Side-chain replacements in a minibinder against a DUF642 domain-containing protein

Target, from the Telluria group (possibly a single domain of the protein): MKTFLQSLSGAALVLAMASVQATPSVSNAGFETGDFSDWTLSGDADHNLVSGDLPYDGSYSAVFGQSGSAATLSQTLATDAGHNYIVSFWLANLGGSVNNDSTINSVEVLTNDHSIWLYQDKTASDYTKYSLQFTADSANTVLAFKLRHDETFWLLDNVTVIPSIPEPASWLMLGAGLGLLALQRRRS

Starting binder, 89 residues: MDIIQRILIRFLKALLDKVRSEDAKKEISELEEKIEEMAEKGEDSVDLDDFIEELEQIKKKEKNKEKIEKALDSIGDVLDKIARRKEKK

This is the structural model for those sequences.
Amino acid sequence: MKTFLQSLSGAALVLAMASVQATPSVSNAGFETGDFSDWTLSGDADHNLVSGDLPYDGSYSAVFGQSGSAATLSQTLATDAGHNYIVSFWLANLGGSVNNDSTINSVEVLTNDHSIWLYQDKTASDYTKYSLQFTADSANTVLAFKLRHDETFWLLDNVTVIPSIPEPASWLMLGAGLGLLALQRRRS
Amino acid sequence: MDIIQRILIRFLKALLDKVRSEDAKKEISELEEKIEEMAEKGEDSVDLDDFIEELEQIKKKEKNKEKIEKALDSIGDVLDKIARRKEKK
């Protein structure tokens, strides 16, 4: 009885520990330094900046208006080869025409130069959360955003990367346990 | 420099490429310089009514008024969207 309960608790703890991967650290993820510290930016400073005007969260967001070509924002993350991850970010399109001949706009997300998402030629939108899966192929993953906006600006905030954990049976067991507790509370 | 000032400068640079009158080009450049001076002084906002009025004066000097009128409508729509986002905060 004690050995079975200790083994089940030990197995559950080991399974929980084995299923939890180290979360990659995205440095300056919300641009709260007020600049692109810890990111590598290509593109000009007049059109690609960190601004306090229209953050999703906190005090700052990144703003991208590179025209004619894309600016690239990148950061190298520590990952585990063969593991799955979810990159999430908040993105807004200011949209609109400001009397430019070109209406091209795009955001591309890449991991180690492999495109995992292309979003282009969109109209104005409020901040929307996007979540993308990728499989790391090495201990280091270069996460890159390529952003072009020939009319106005993209706004980017709160870039996160977390391990993609399959939905474990433990969530079902947790839900059943909470349900049983709720039923016991109603009868008491 | 705030986002509104950057949008206005981008708009003025695009308009400068489409305007043919040398007097209109000069006034557009002077308006851009005014916005840059405001940014250097730490002044965050442009008085949008004054900005639109100056564009209306430039429109009077330009033969191709239809392009300037379309441009004014477009910048107004963008600025309205920004104002709505700031109110949601």
């Amino acid at each position: 009885m004690k050995t079975f309960l200790q083994s089940l608790s030990g197995a559950a703890l080991v399974l929980a520990m084995a299923s939890v991967q180290a979360t990659p650290s995205v440095s300056n993820a919300g641009f709260e330094t007020g600049d692109f510290s810890d990111w590598t930016l290509s593109g000009d400073a007049d059109h690609n900046l960190v601004s306090g005007d229209l953050p999703y969260d906190g005090s700052y967001s990144a703003v991208f208006g590179q025209s004619g070509s894309a600016a690239t924002l990148s950061q190298t993350l520590a990952t585990d080869a063969g593991h799955n991850y979810i990159v999430s970010f908040w993105l807004a399109n200011l949209g609109g025409s400001v009397n430019n001949d070109s209406t091209i706009n795009s955001v591309e997300v890449l991991t180690n130069d492999h495109s995992i998402w292309l979003y282009q030629d969109k109209t104005a939108s409020d901040y929307t959360k996007y979540s993308l899966q990728f499989t790391a192929d090495s201990a280091n993953t270069v996460l890159a955003f390529k952003l072009r906006h020939d009319e106005t600006f993209w706004l980017l905030d709160n870039v996160t990367v977390i391990p993609s954990i399959p939905e474990p049976a433990s969530w079902l067991m947790l839900g059943a346990g909470l349900g049983l507790l709720a039923l016991q509370r109603r009868r008491s | 420099m705030d986002i509104i000032q950057r949008i206005l400068i981008r708009f003025l640079k695009a308009l400068l490429d489409k305007v043919r009158s040398e007097d209109a080009k000069k006034e557009i450049s002077e308006l851009e310089e005014k916005i840059e001076e405001m940014a250097e002084k730490g002044e965050d906002s442009v008085d949008l009514d004054d900005f639109i009025e100056e564009l209306e004066q430039i429109k009077k000097k330009e033969k191709n008024k239809e392009k300037i009128e379309k441009a004014l409508d477009s910048i107004g729509d963008v600025l309205d969207k920004i104002a709505r986002r700031k109110e949601k905060k």

The site combines hydrophobic target residues (L54, L94, V98, F153), acidic ones (D46, D53, D101, D126) and exposed loop backbone. The binder meets it mainly with helices 1 and 4. All structures and effects described here come from computational prediction, and real binding may differ. Each candidate carries replacements in the template, meaning the best binder up to that point.

Candidate 1 is R10Q. In helix 1, R10 hydrogen-bonds to the backbone of target G65, H149 and T152 and packs against G65 and V98. Compared with the template, R10Q is predicted to reduce affinity. No reliable pose emerges, perhaps because the shorter, neutral glutamine cannot span those backbone groups.

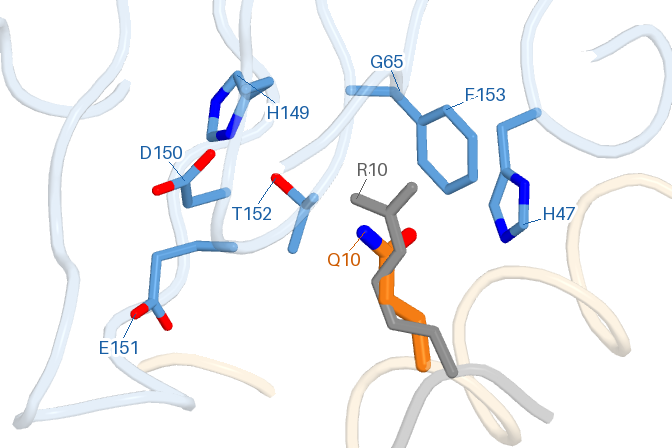
R10Q near target G65, H149 and T152, with the old side chain in gray, the new one in orange and target residues in blue. Here and below, any dashes link polar atoms that lie close in one sampled model; the discussion ignores those that don't recur across predictions.

Candidate 2 combines R6K, A71G, K86A and K88E. R6 bonds to the target D46 backbone and lies against L49, while A71, K86 and K88 meet target N99, L54 and D126, respectively. The predicted effect on binding is unfavorable. The pose shifts. K6 keeps the old contacts and adds target F153, but G71 only grazes the surface, and A86 and E88 disengage. Losing the salt bridge to target D126 is one plausible cost.

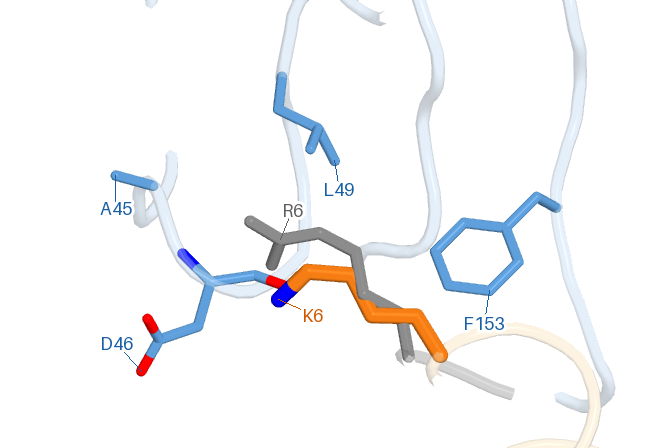
R6K beside target D46, L49 and F153.

Candidate 3 is V78G, at a helix 4 position resting on target G96 and T152. The binder is expected to grip far more loosely, and the model cannot place it with confidence. Glycine probably leaves a gap and may also destabilize the helix.

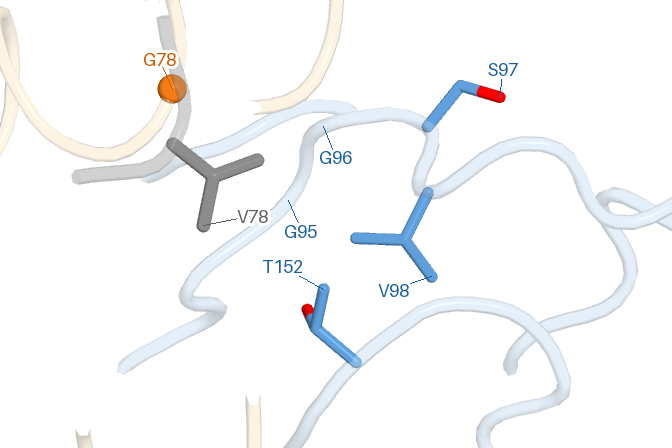
V78G, superposed on the template pose, with target G95, G96 and T152.

Candidate 4 combines D2R, F11L, A14I and Q57K. D2 sits near the like-charged target D53, F11 packs on target V98, A14 skims target V98 to N100, and Q57 in helix 3 has no lasting contact. Predicted binding is higher, and this becomes the template. In a shifted pose, R2 forms a salt bridge with target D53, I14 packs on G96 and E151, L11 brushes T152, and K57 stays clear. Binder I4 and I7 gain target D53 and L94, respectively, although some other contacts are lost. Charge complementarity and added bulk at position 14 could both help, but neither is tested alone.

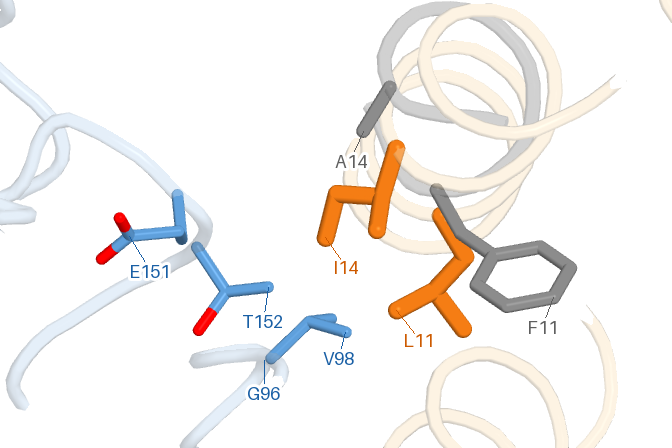
A14I and F11L with target G96, V98, E151 and T152, the earlier binder superposed on the new pose.

Candidate 5 is V78L. The valine now only brushes target L94 to G96. The replacement is predicted to reduce affinity. L78 packs on target L94, and helix 1 gains contacts at V98 and N99, but binder I4, R6 and R10 lose packing. Given the glycine result, this position seems to need modest bulk, with leucine perhaps disturbing how the helices sit.

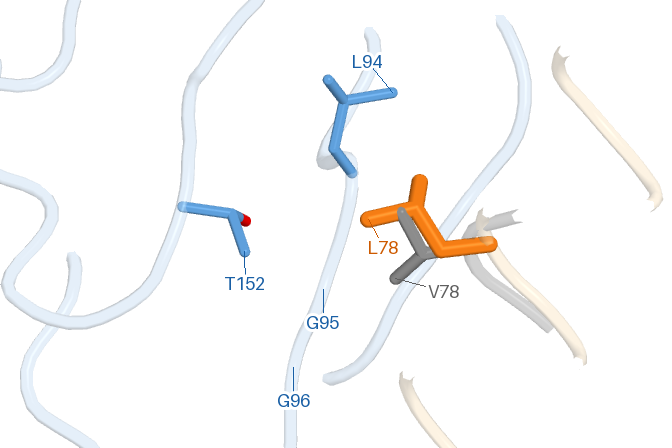
V78L facing target L94 to G96 and T152.

Candidate 6 is I4R, in helix 1, where isoleucine lies against target D53. The computed effect on binding is strongly unfavorable, with no dependable pose. An acidic neighbor is evidently not enough to justify arginine, and compact nonpolar packing may matter more here.

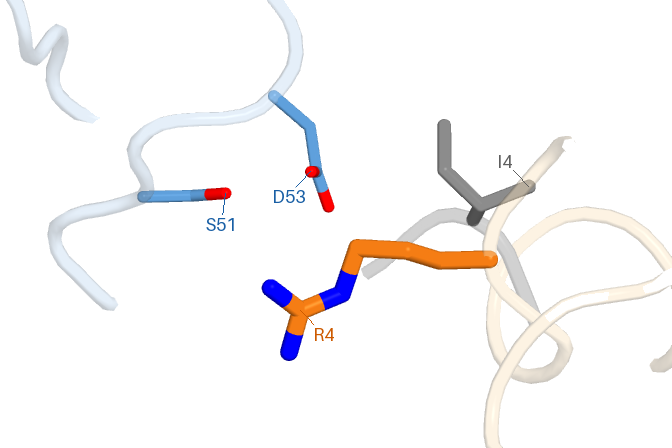
I4R, superposed on the template pose, near target S51 and D53.

Candidate 7 is R10S. In this template, R10 bonds to the backbone of target G65, H149, E151 and T152 and packs on F153. The modelled grip becomes much looser, and the pose is unresolved. Serine is presumably too short to reach these partners.

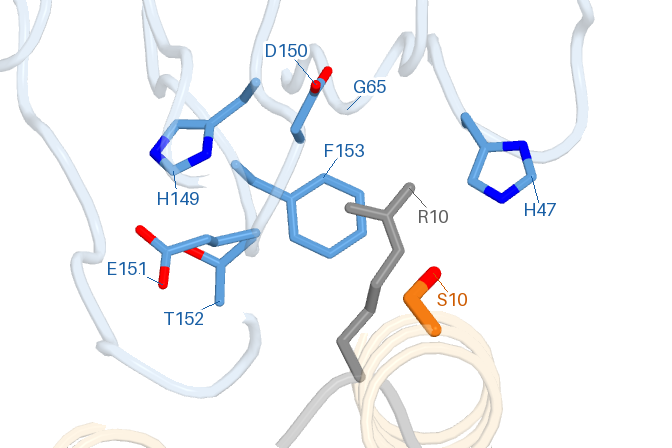
R10S amid target G65 and H149 to F153.

Candidate 8 combines R6I, I7T, K18R and A71G. R6 bonds to the target D46 backbone, I7 packs on target L94 and F153, K18 meets target V98 and D101, and A71 grazes V98. Predicted binding is far lower. I6 moves to target F153 and T7 to T152, while R18 and G71 make only glancing contact. The lost hydrogen bond, hydrophobic packing and D101 salt bridge may all contribute.

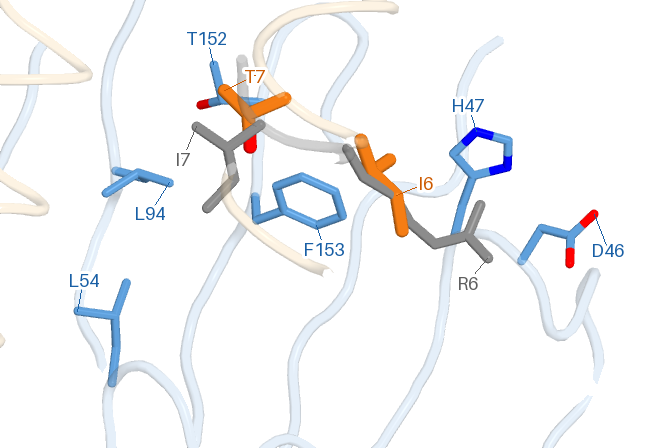
I7T and R6I with target D46, L94, T152 and F153.

Candidate 9 combines L11F, K18R, R85K and K86R. L11 and K86 lightly touch target T152 and D53, respectively. K18 pairs with target D101, and R85 pairs with target D126 while packing on L54 and Y127. The set is predicted to reduce affinity. F11 regains target V98, R18 bonds to N99, K85 retains only L54, and R86 has no stable partner. Both salt bridges disappear, as does some helix 1 packing, which may outweigh the gains.

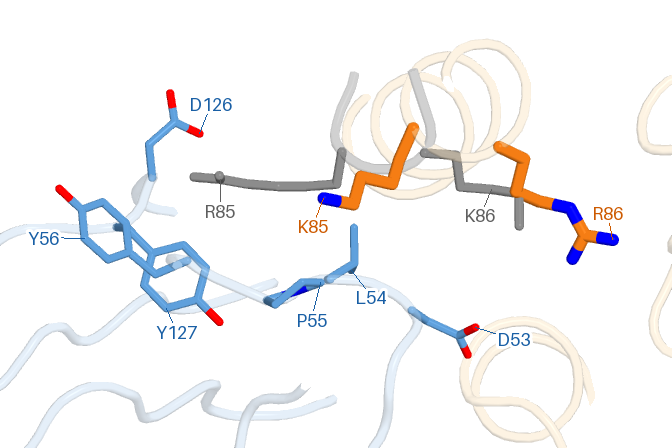
R85K and K86R near target D53, L54, D126 and Y127.

Candidate 10 is R10E, reversing the charge of the arginine that bonds to the target backbone around G65 and T152. The prediction for binding is strongly unfavorable and offers no trustworthy pose. Glutamate cannot donate hydrogen bonds to backbone carbonyls and may be repelled by target D150 and E151.

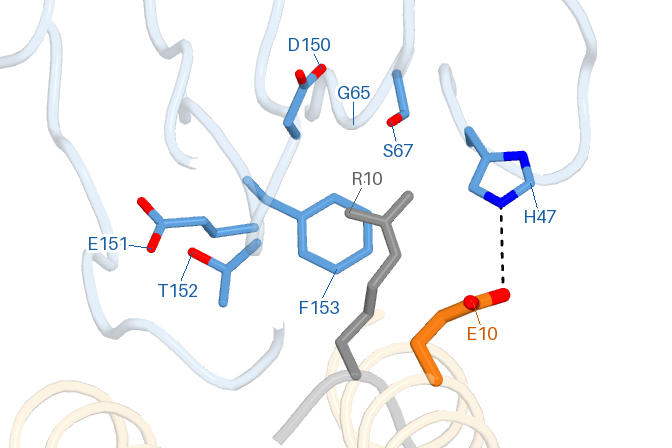
R10E near target G65 and D150 to F153.

Candidate 11 combines R2N, I4H, S74Y and K89H. R2 and I4 engage target D53, S74 bonds to the target S97 backbone, and the terminal K89 contacts target G52 and P55. The binder is expected to hold on much more loosely. Y74 packs on target G95, V98 and T152, with a hydrogen bond to T152, and H89 rests on P55 and Y56. However, N2 and H4 scarcely reach target D53, and binder R10 loses target F153. The new aromatic contacts apparently cannot compensate.

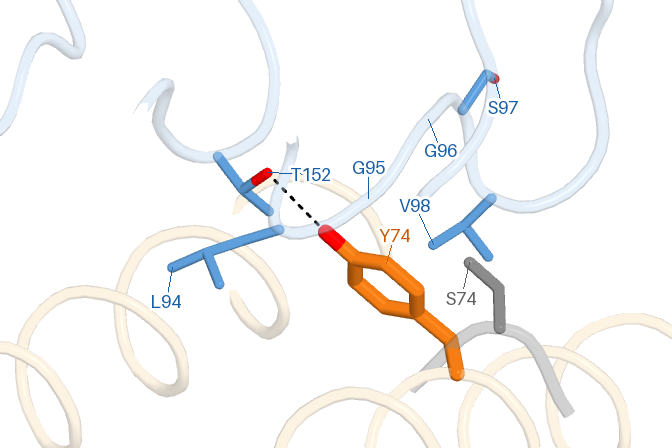
S74Y among target G95, S97, V98 and T152.

Candidate 12 combines I4V, R6W, I14R and K89F. The original residues contact target D53, D46, G96/E151 and G52/P55, respectively. Computed binding is far lower. Without a credible pose, contacts cannot show which replacement is responsible.

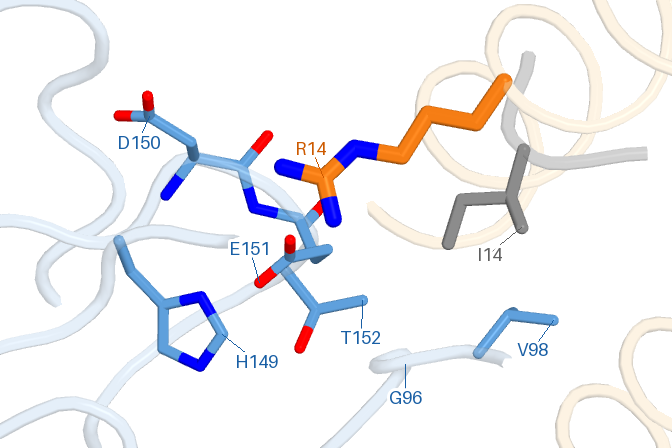
I14R, superposed on the template pose, near target G96, V98 and E151.

Candidate 13 is K81R, in helix 4, where lysine packs on target L94 and A124. It is predicted to enhance affinity and is carried forward. R81 keeps that packing and adds a salt bridge to target D126, although binder K18 loses its bridge to target D101 in this model. Arginine's longer reach probably lets it serve both the nonpolar patch and the acid.

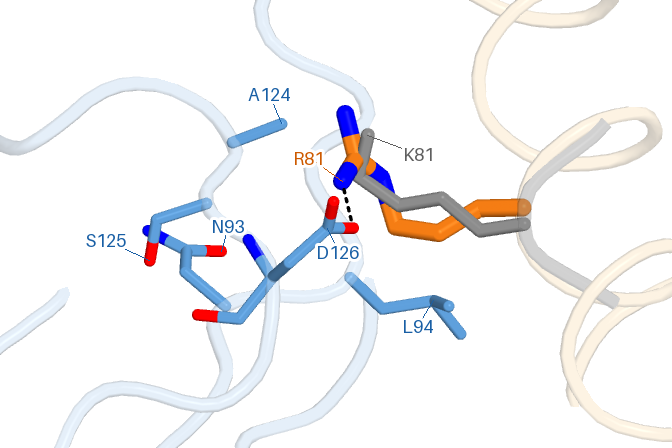
K81R beside target L94, A124 and D126.

Candidate 14 is R85L. With R81 in place, R85 packs on target L54 and Y127 but forms no salt bridge. The predicted effect on binding is favorable, and the template is updated. L85 keeps both contacts, and binder R81 gains a hydrogen bond to the target L94 backbone. Leucine likely suits this hydrophobic patch better than an unpaired charge does.

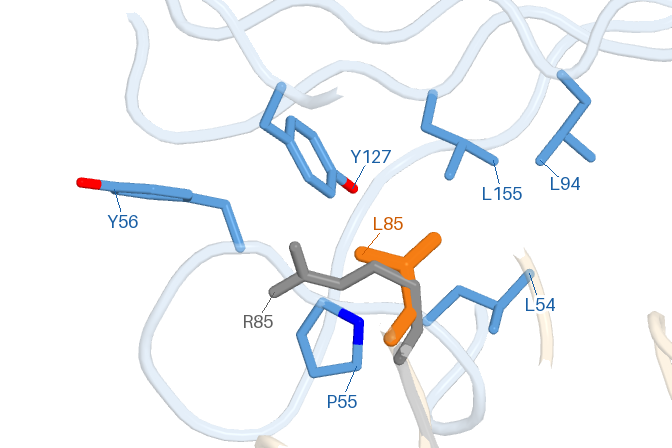
R85L against target L54 and Y127.

Candidate 15 is E43A, at a loop position with no persistent target contact. The modelled grip is about as tight as before, so the template stands. Alanine also stays away from the target, consistent with a position outside the interface.

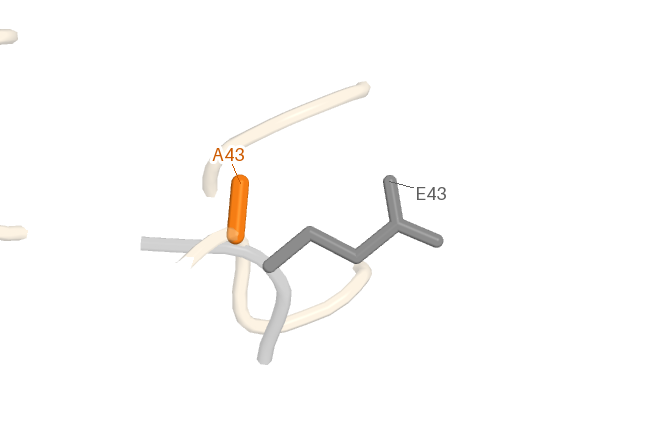
E43A, with no target residue close enough to be drawn.

Candidate 16 is K89R, at the C terminus, where lysine now just grazes target G52. Predicted binding is steady, and the replacement is not kept. R89 packs on target P55, while binder I14 loses target E151. A terminal contact may be too mobile to add much.

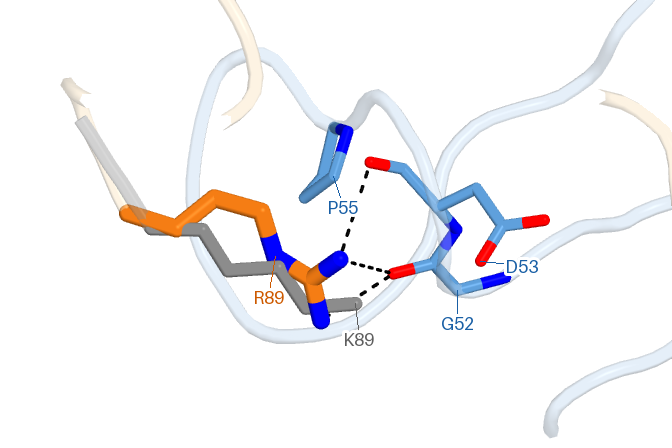
K89R near target G52 and P55.

Candidate 17 combines R2M, R10K, K86E and K89D. R2 pairs with target D53, R10 bonds to the target G65, H149 and T152 backbone, and K86 and K89 skim target G52 to L54. The combination is predicted to reduce affinity. K10 preserves those hydrogen bonds and adds one to target S67, but no longer packs on F153. M2 loses the salt bridge, E86 remains marginal, and D89 detaches. Removing positive charge near target D53 may be costly, though the individual effects cannot be separated.

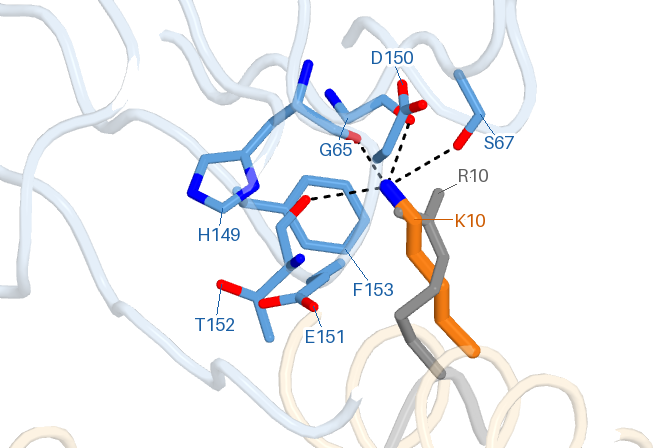
R10K with target G65, S67, H149 and T152.

The best design overall is candidate 14, carrying D2R, F11L, A14I, Q57K, K81R and R85L. It is predicted to bind far better than the starting binder, with a confidently modelled interface.

Final binder: MRIIQRILIRLLKILLDKVRSEDAKKEISELEEKIEEMAEKGEDSVDLDDFIEELEKIKKKEKNKEKIEKALDSIGDVLDRIARLKEKK

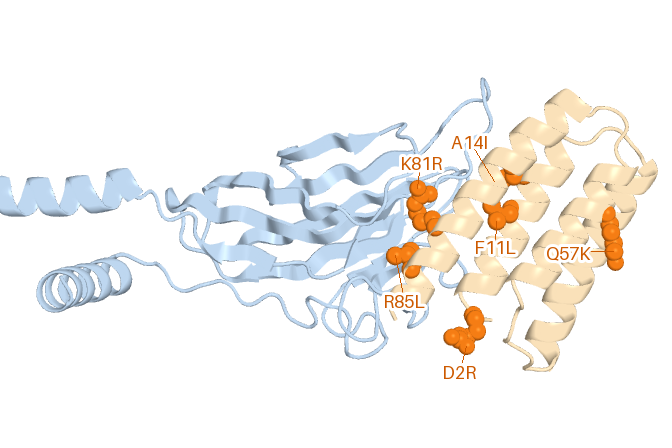
The final complex, with the target in pale blue, the binder in pale orange and side chains that differ from the start as orange spheres.

On helix 1, the predictions favor a long, positively charged hydrogen-bond donor at position 10, directed at the target G65, H149 and T152 backbone. Arginine serves, whereas glutamine, serine and glutamate do not, and lysine is never tested alone. Isoleucines at 3, 4 and 7 cover the target surface around D53, L54, L94 and F153, and I14 packs on target E151. Basic residues at 2, 6 and 18 pair with target D53, D46 and D101 in the final model, although the evidence for them and for I3, I7 and I14 rests on contacts or combined replacements.

On helix 4, the predictions favor valine at 78, arginine at 81 to reach target L94 and D126, and leucine at 85 against target L54 and Y127. Binder S74 adds hydrogen bonds to the target G96 and S97 backbone, and binder R84 also pairs with target D126. They argue against arginine at 4, glycine or leucine at 78, and short or acidic side chains at 10.